Interviewer: The target is a cold shock DNA-binding transcriptional regulator from Alphaproteobacteria, or possibly one domain of it: METIQDNNRQDENSLTGIVKWFNPGKGYGFIAPDQGGNDIFVHISAVQHAGLRKLNEGERVRFALQQREGRVAAIGIERLH

The starting binder is an antibody Fv, numbered sequentially along each chain: VH: QVQLQESGPGLVKPSETLSLTCTVSGFSITLDDWHWVRQAPGKGLEWLGVIYPNGNTNYNTPFTSRLTISVDTSKNQFSLKLSSVTAADTAVYYCARLDIFGDYHWGQGTLVTVSS VL: EIVLTQSPDFQSVTPKEKVTITCRASQSEGFILHWYQQKPDQSPKLLIKHRDTLVSGIPSRFSGSGSGTDFTLTINSLEAEDAATYYCQQTSYSSSTFGQGTKLEIK

Predicted starting complex, target first:
């Protein structure tokens, strides 16, 4: 199983949060960050880059933020526990 | 803005290697997933393969023995080599970027003709 | 391998009518689905991304829907300019594949 880290992280270290929902049929979901603020978009490709098939609601994760063209998404997903 | 531009010879002889380069501007090639797609005249779209930031590749099954996708990070480019070409490989070739939002961004496309 | 099968291959339609094009995937999860329009001698143009999100600048008569393995592109009131070939595309970490296309002509 390949572990992939994206070198273009906006934040120096990972954030943590709870998967609010993830729909593998839609190919995306959202993470509620522990720090609060807006829910963070996560695309299925970022989940698959981490060697995971999907995320489960309520699951704790570590992730980084990345900004592209004024939009923010989670990358570098790691399951916690 | 991020732009993708294909370049390479427009004419390739049968049995030789088709070689194309995609030049990426406005974005680092080390970040997203980089794809090649082609379309033969009058035919549908055909995915060829992808190269990831870590240098790993995944190729469409019919092409696994002939296709090589590579990256040159110092030039911010990725490349396609397709060996042992025939007339069936005549097509418009596109490079593409799959971004972290799941959006697929296309290059301009370049016609490559395989002919004697 | 995720295979996409479009239906119909060809459809001849009258302006102002509702047009429905379907795309059936060989599996129900693990990918994002997009729809493209392609006119002769042009590059594909993205219409609908992420199954049902209308791309900025695309007329609101276009919509996408679907769940499981069945996805639909709908043109609610066909205009003459909509004559084109339409493709569904899946994208995933491991691949990106296309349906065989649906050619739409005006009667």
């Amino acid at each position: 199983m390949e572990t992939i880290q994206d070198n273009n992280r906006q934040d120096e270290n990972s954030l943590t949060g709870i998967v609010k929902w993830f729909n593998p049929g839609k190919g995306y979901g959202f993470i509620a960050p522990d720090q609060g603020g807006n829910d963070i978009f996560v695309h299925i490709s970022a989940v698959q880059h981490a060697g995971l098939r999907k995320l489960n609601e309520g699951e704790r994760v570590r992730f980084a933020l990345q900004q592209r063209e004024g939009r923010v998404a989670a990358i570098g997903i790691e399951r916690l526990h | 803005q991020v732009q993708l531009q294909e370049s390479g010879p427009g004419l390739v002889k049968p049995s030789e290697t088709l070689s194309l380069t995609c030049t990426v501007s406005g974005f680092s090639i080390t970040l997203d997933d980089w794809h090649w797609v082609r379309q033969a005249p009058g035919k549908g779209l055909e995915w060829l393969g992808v190269i990831y930031p870590n240098g790993n590749t995944n190729y469409n099954t019919p092409f696994t023995s002939r296709l090589t996708i590579s990256v040159d990070t110092s030039k911010n480019q990725f490349s396609l080599k397709l060996s042992s070409v025939t007339a069936a490989d005549t097509a418009v070739y596109y490079c593409a970027r799959l971004d972290i939002f799941g959006d697929y961004h296309w290059g301009q496309g370049t016609l490559v003709t395989v002919s004697s | 391998e995720i295979v996409l099968t479009q239906s119909p291959d060809f459809q001849s339609v009258t302006p102002k009518e509702k047009v429905t094009i379907t795309c059936r995937a060989s599996q129900s999860e693990g990918f994002i689905l997009h729809w493209y329009q392609q006119k002769p001698d042009q590059s594909p143009k993205l219409l609908i991304k992420h199954r049902d999100t209308l791309v900025s600048g695309i007329p609101s008569r276009f919509s996408g829907s679907g769940s499981g393995t069945d996805f639909t592109l709908t043109i609610n009131s066909l205009e003459a300019e909509d004559a084109a070939t339409y493709y569904c595309q899946q994208t995933s970490y491991s691949s990106s594949t296309f349906g065989q296309g649906t050619k739409l002509e005006i009667k």

Where do they meet?

Designer: VH I100 and F101, in CDR-H3, lie against target strands carrying F41, R68, R71 and A73. VH D32 and D103 form salt bridges with target R68 and R71, respectively. VL reaches the target loop around K26, and both chains touch the target helix bearing Q48 and H49. All structures and binding effects here are computed, not measured.

Interviewer: The first trial pairs VH I100->L with VL I32->Q. VH I100 rests against target Q66, R68, A73 and I75, and VL I32 against target G27 and H43. Will the target be bound less tightly?

Designer: Yes, less tightly, by prediction. No reliable pose emerges, so the new contacts are unknown. Leucine branches differently and glutamine is polar, so either could disturb the fit.

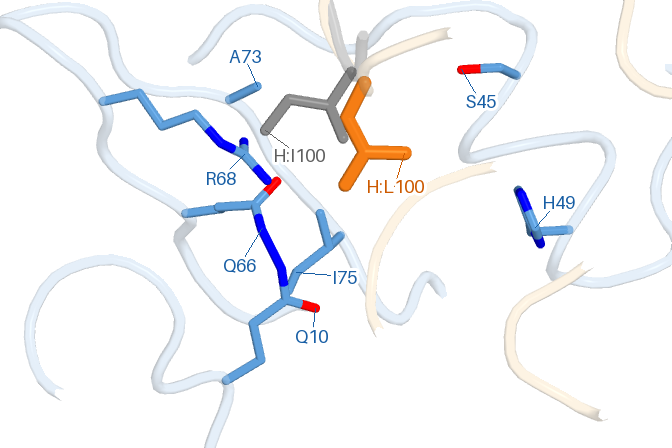
VH I100->L near target Q66, R68, A73 and I75, with the old side chain gray, the new one orange and target residues blue. Here and below, any dashes link polar atoms that lie close in one sampled model; the text goes by what most predictions agree on, which may be fewer bonds.

Interviewer: VH F101 nestles among target F41, R68, R71, V72 and A73, while VH G102 grazes target H43. Do F101->W and G102->Y together make the association less stable?

Designer: Yes, the predicted association is less stable, and the pose is uncertain. Two larger neighbours may crowd the site, or the loop may need glycine's flexibility.

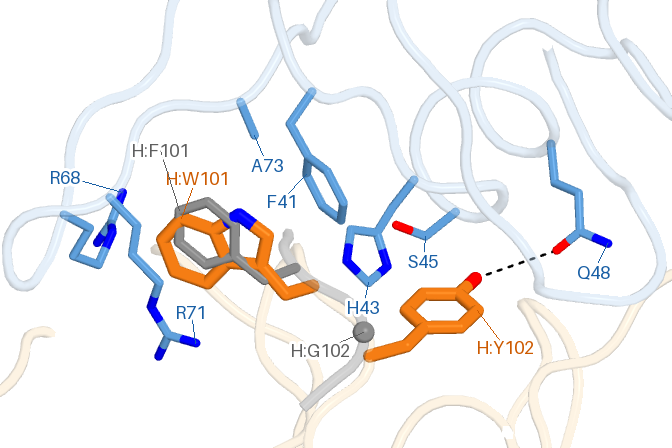
VH F101->W and G102->Y near target F41, H43, R68 and R71.

Interviewer: VH Y52, in CDR-H2, leans on target H49. Would the Y52->H variant bind better or worse than the best design so far?

Designer: Neither; it is predicted to bind about the same, so the starting design stays. The smaller ring only brushes target H49, while VH P53 comes against that residue, perhaps compensating.

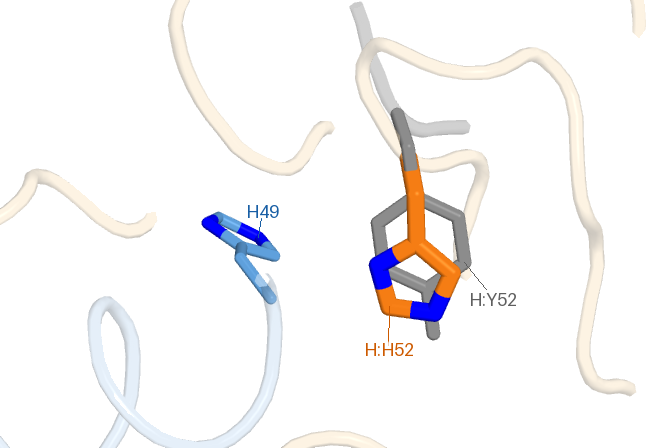
VH Y52->H beside target H49.

Interviewer: VL L33, in CDR-L1, has no steady target contact. VL R51, in CDR-L2, lies against target K26, positive beside positive. Tell me what L33->M with R51->I does to affinity.

Designer: The pair raises predicted affinity and is carried forward. VL M33 makes no lasting contact, and VL I51 skims target G25 and K26. VL I32 and H50 now meet target K26, and VH P53 meets target H49, although VL E29 and G30 lose their contacts at target P24 and Q48. Relief of charge repulsion is plausible, but neither substitution is tested alone.

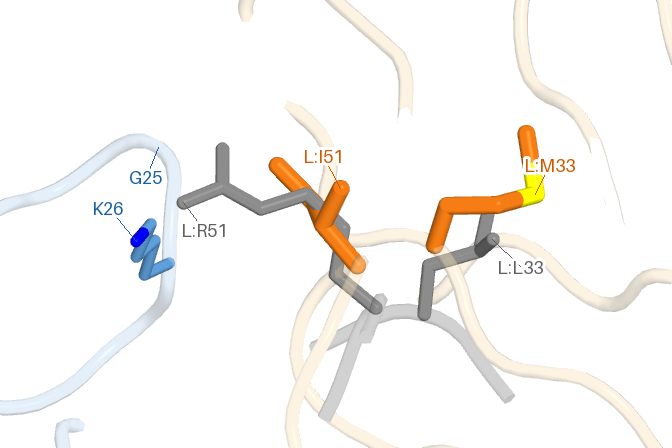
VL R51->I and L33->M, with target G25 and K26.

Interviewer: VH D33, in CDR-H1, hydrogen-bonds to target H49, and VL I32 now touches target K26, G27 and I44. Quick check on VH D33->S with VL I32->T: gain, loss, or wash?

Designer: A predicted loss. VH S33 lets go of the target, while VL T32 bonds to the backbone of target K26 and touches target H43. The pose shifts: VL E29, G30 and G66 gain contacts, but VH P53 and VL H50 lose some. The new hydrogen bonds apparently don't repay what is lost, and either substitution could be responsible.

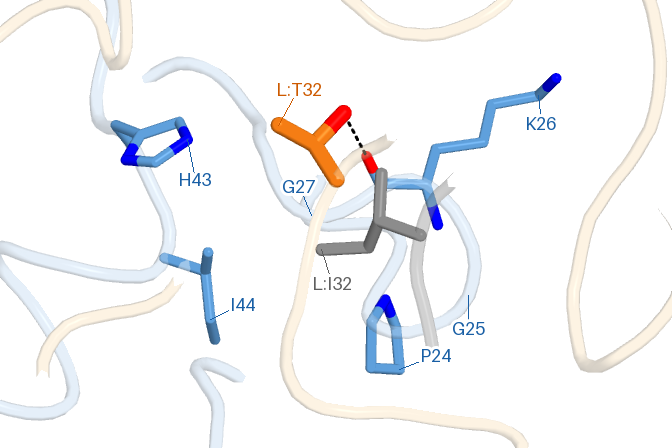
VL I32->T near target K26, G27, H43 and I44.

Interviewer: VL Y93, in CDR-L3, rests on target Q48. Explain briefly how Y93->T changes binding.

Designer: It erodes predicted binding. Threonine touches target S45, Q48 and H49 and hydrogen-bonds to Q48, but VL H50 comes away from target K26 and Y28. That loss, or the missing aromatic surface, may outweigh the local gains.

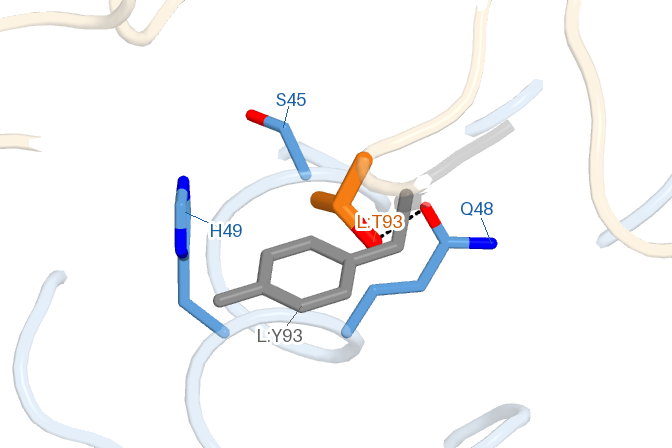
VL Y93->T near target S45, Q48 and H49, with the old binder laid onto the new pose.

Interviewer: VH D32, in CDR-H1, has that salt bridge with target R68. Will the target be bound less tightly after D32->E?

Designer: No, more tightly, as modelled, so this becomes the best design so far. The salt bridge remains. Glutamate carries the same charge one carbon farther out, which may let it reach the arginine with less strain.

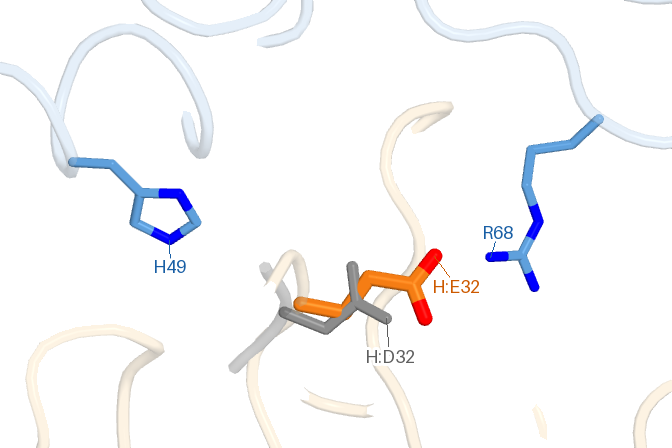
VH D32->E with target H49 and R68.

Interviewer: VH L31 lies against target Q66 and I75, and VH R97 sits near the similarly charged target R68. Do L31->F and R97->K make the association less stable?

Designer: Yes, far less stable in the prediction. VH F31 finds no steady contact, and VH K97 keeps the positive charge near target R68. The pose shifts, adding some VL contacts but parting VH I100 from target R68 and VL H50 from target K26 and Y28. The ring may not fit where leucine does, though the lysine could also contribute.

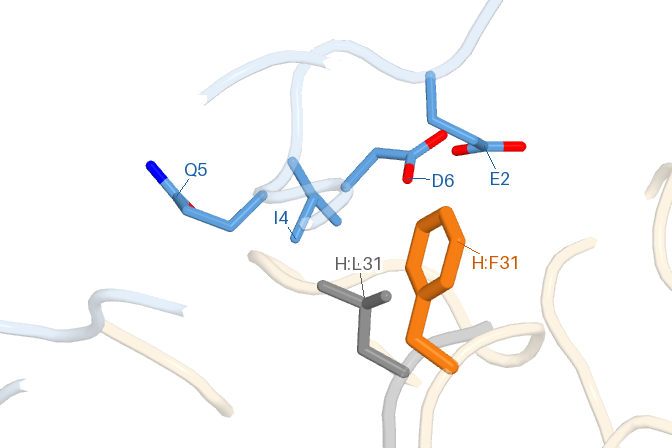
VH L31->F with target E2, I4, Q5 and D6, the old binder laid onto the new pose.

Interviewer: In the best design so far, VH Y52 has no steady target contact. Would Y52->H bind better or worse in this setting?

Designer: Better, the prediction says, and it is kept. Histidine lightly touches target H49, VH D33 settles against that same residue, and VL I32 gains target G25. The benefit may come through these surrounding contacts, which could explain why the same substitution is neutral in the starting design.

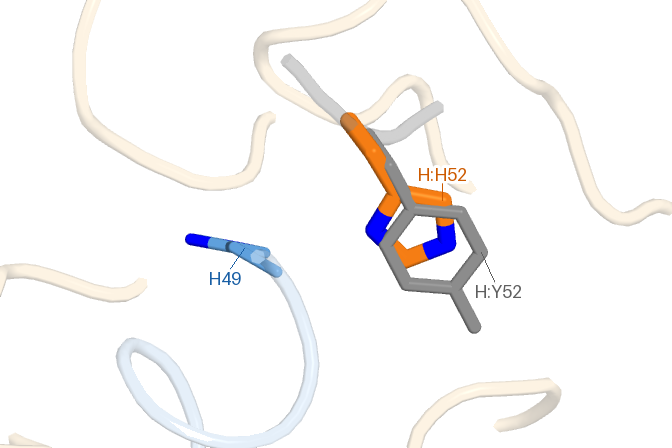
VH Y52->H beside target H49.

Interviewer: VH Y104, in CDR-H3, makes no lasting contact with the target. What does Y104->W do to affinity?

Designer: It raises computed affinity and is carried forward. Tryptophan makes no lasting contact either, so the contacts don't explain the gain.

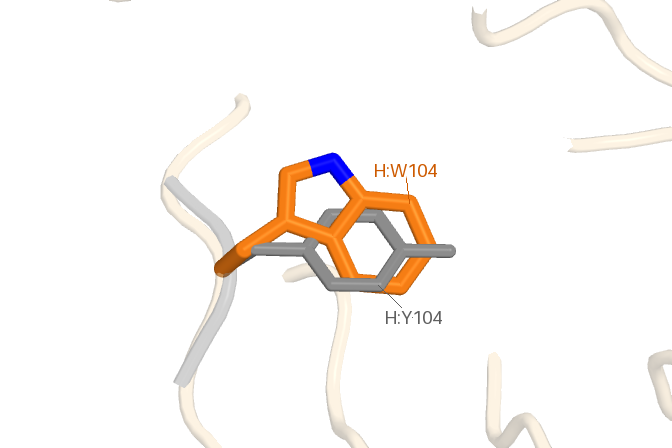
VH Y104->W, with no target residue close enough to draw.

Interviewer: Back to VH F101, among target F41, R68, R71, V72 and A73. Is F101->E a gain, loss, or wash?

Designer: A large predicted loss, with no dependable pose. Despite the two target arginines, this site probably needs a ring to cover its nonpolar surfaces. Burying a carboxylate also means stripping away its water, which is costly.

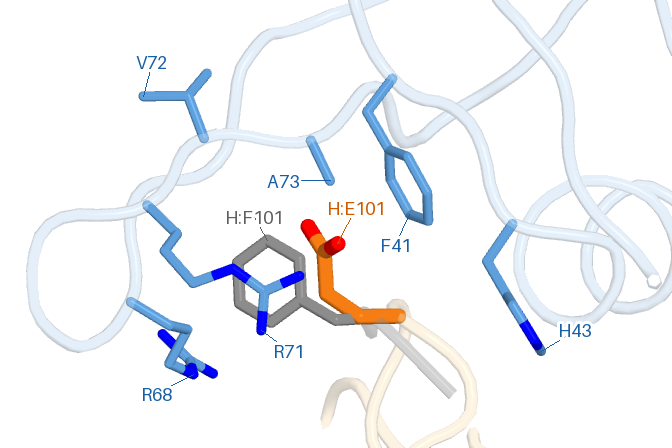
VH F101->E laid onto the earlier design's pose, near target F41, R68, R71, V72 and A73.

Interviewer: VL I32 lies along target G25, K26 and G27, and VL I51 touches target K26. How do I32->T and I51->E together change binding?

Designer: They leave predicted binding about as is, and neither is kept. Threonine only skims target P24 through G27. Glutamate forms no steady contact, so there is no lasting salt bridge to target K26.

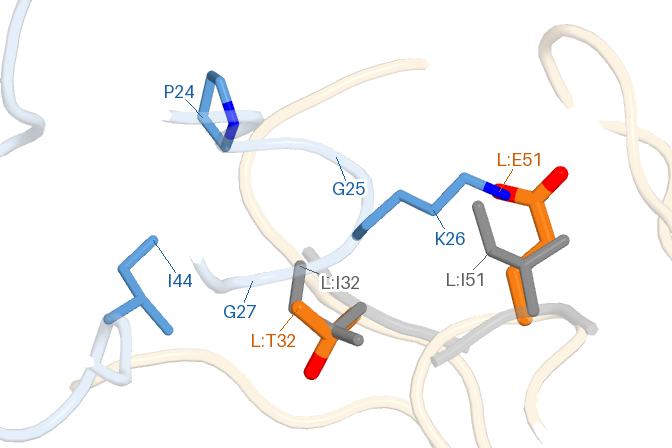
VL I32->T and I51->E near target P24, G25, K26 and G27.

Interviewer: VH H52 only grazes target H49. Will the target be bound less tightly after H52->N?

Designer: Yes, far less tightly, by prediction. Asparagine loses that touch, VL I32 leaves target G25, and VL H50 leaves target K26. A ring here may help position the wider interface, but so light a contact hardly explains so large a drop.

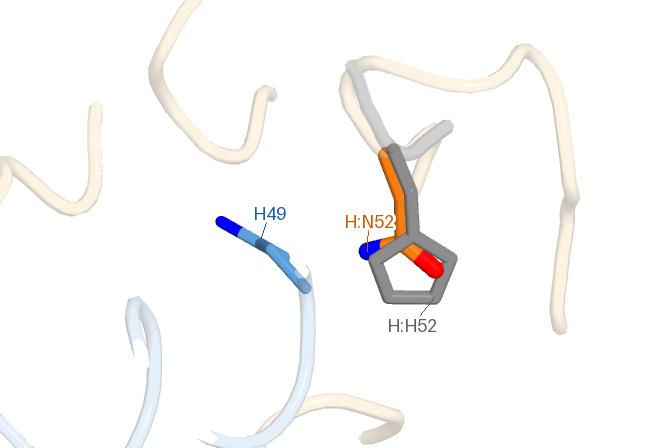
VH H52->N beside target H49.

Interviewer: VH F101 still sits between target F41 and the stretch from R68 to A73. Does F101->Y make the association less stable?

Designer: Yes, the modelled association is less stable. Tyrosine keeps the same neighbours and adds hydrogen bonds to the backbone of target R68 and R71. Those bonds may not repay the cost of accommodating and dehydrating the hydroxyl.

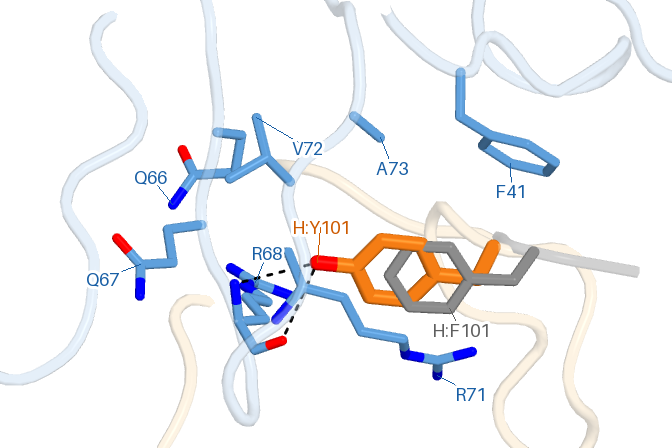
VH F101->Y among target F41, R68, R71, V72 and A73.

Interviewer: VL V55, in CDR-L2, has no regular contact with the target. Would V55->A bind better or worse than the best design so far?

Designer: Neither; predicted binding is about the same, and valine stays. Alanine also lacks a steady contact, which probably explains the tolerance, although VL I32 slips off target G25.

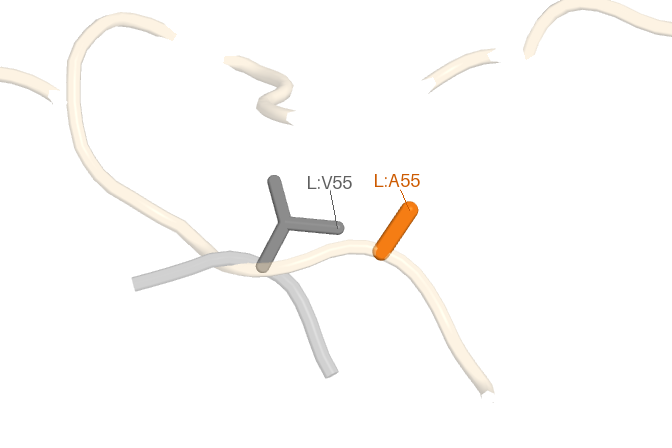
VL V55->A, with no target residue close enough to draw.

Interviewer: And VL I32->T alone, where isoleucine covers target G25, K26 and G27? Tell me what that does to affinity.

Designer: It lowers predicted affinity. Threonine trades that packing for a hydrogen bond to the backbone of target G25, suggesting that nonpolar coverage is worth more here. Since it is neutral alongside VL I51->E, that glutamate may compensate, perhaps through longer-range attraction to target K26.

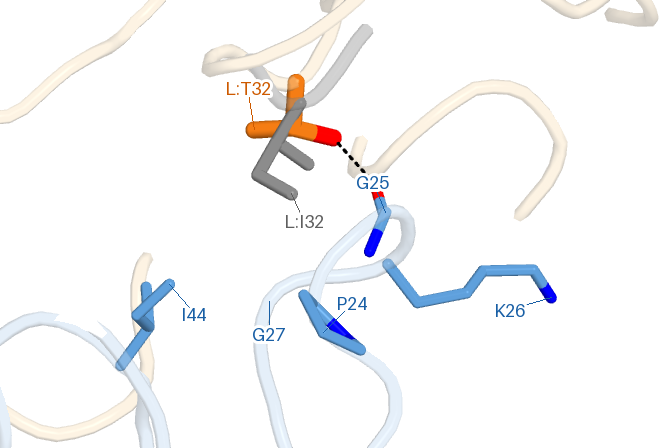
VL I32->T near target G25, K26 and G27.

Interviewer: Which design comes out best overall?

Designer: The one carrying VH D32->E, Y52->H and Y104->W with VL L33->M and R51->I. Its modelled interface is confident, and it is predicted to bind far better than the start: VH: QVQLQESGPGLVKPSETLSLTCTVSGFSITLEDWHWVRQAPGKGLEWLGVIHPNGNTNYNTPFTSRLTISVDTSKNQFSLKLSSVTAADTAVYYCARLDIFGDWHWGQGTLVTVSS VL: EIVLTQSPDFQSVTPKEKVTITCRASQSEGFIMHWYQQKPDQSPKLLIKHIDTLVSGIPSRFSGSGSGTDFTLTINSLEAEDAATYYCQQTSYSSSTFGQGTKLEIK

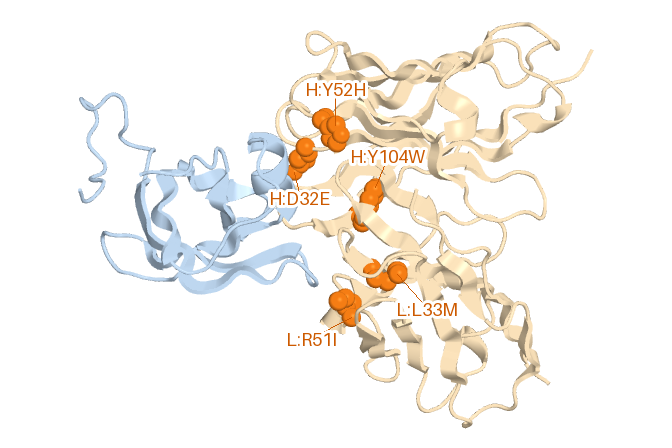
The whole final complex, with the target pale blue, the binder pale orange and side chains that differ from the start as orange spheres.

Interviewer: So what does this target want from a binder?

Designer: The predictions favor a nonpolar centre flanked by acidic residues. At VH 101, against target F41 and A73, they prefer phenylalanine to tyrosine and especially to glutamate. VH L31 and I100 extend that patch, though their replacements are only tested in pairs. VH E32 and D103 pair with target R68 and R71, with glutamate preferred to aspartate at VH 32.

At the target's Q48 and H49, the favored design uses VL Y93, VH D33 and a histidine at VH 52. Around target K26 it places nonpolar VL I32 and I51, along with VL H50 and a salt bridge from VL D52. Tryptophan is favored at VH 104 without any steady contact.

The predictions argue against asparagine at VH 52 and against threonine alone at VL 32 or 93. Less directly, they disfavor extra bulk at the centre and positive charge beside target K26. An added hydrogen bond is no guarantee of better predicted binding here, particularly when it costs packing.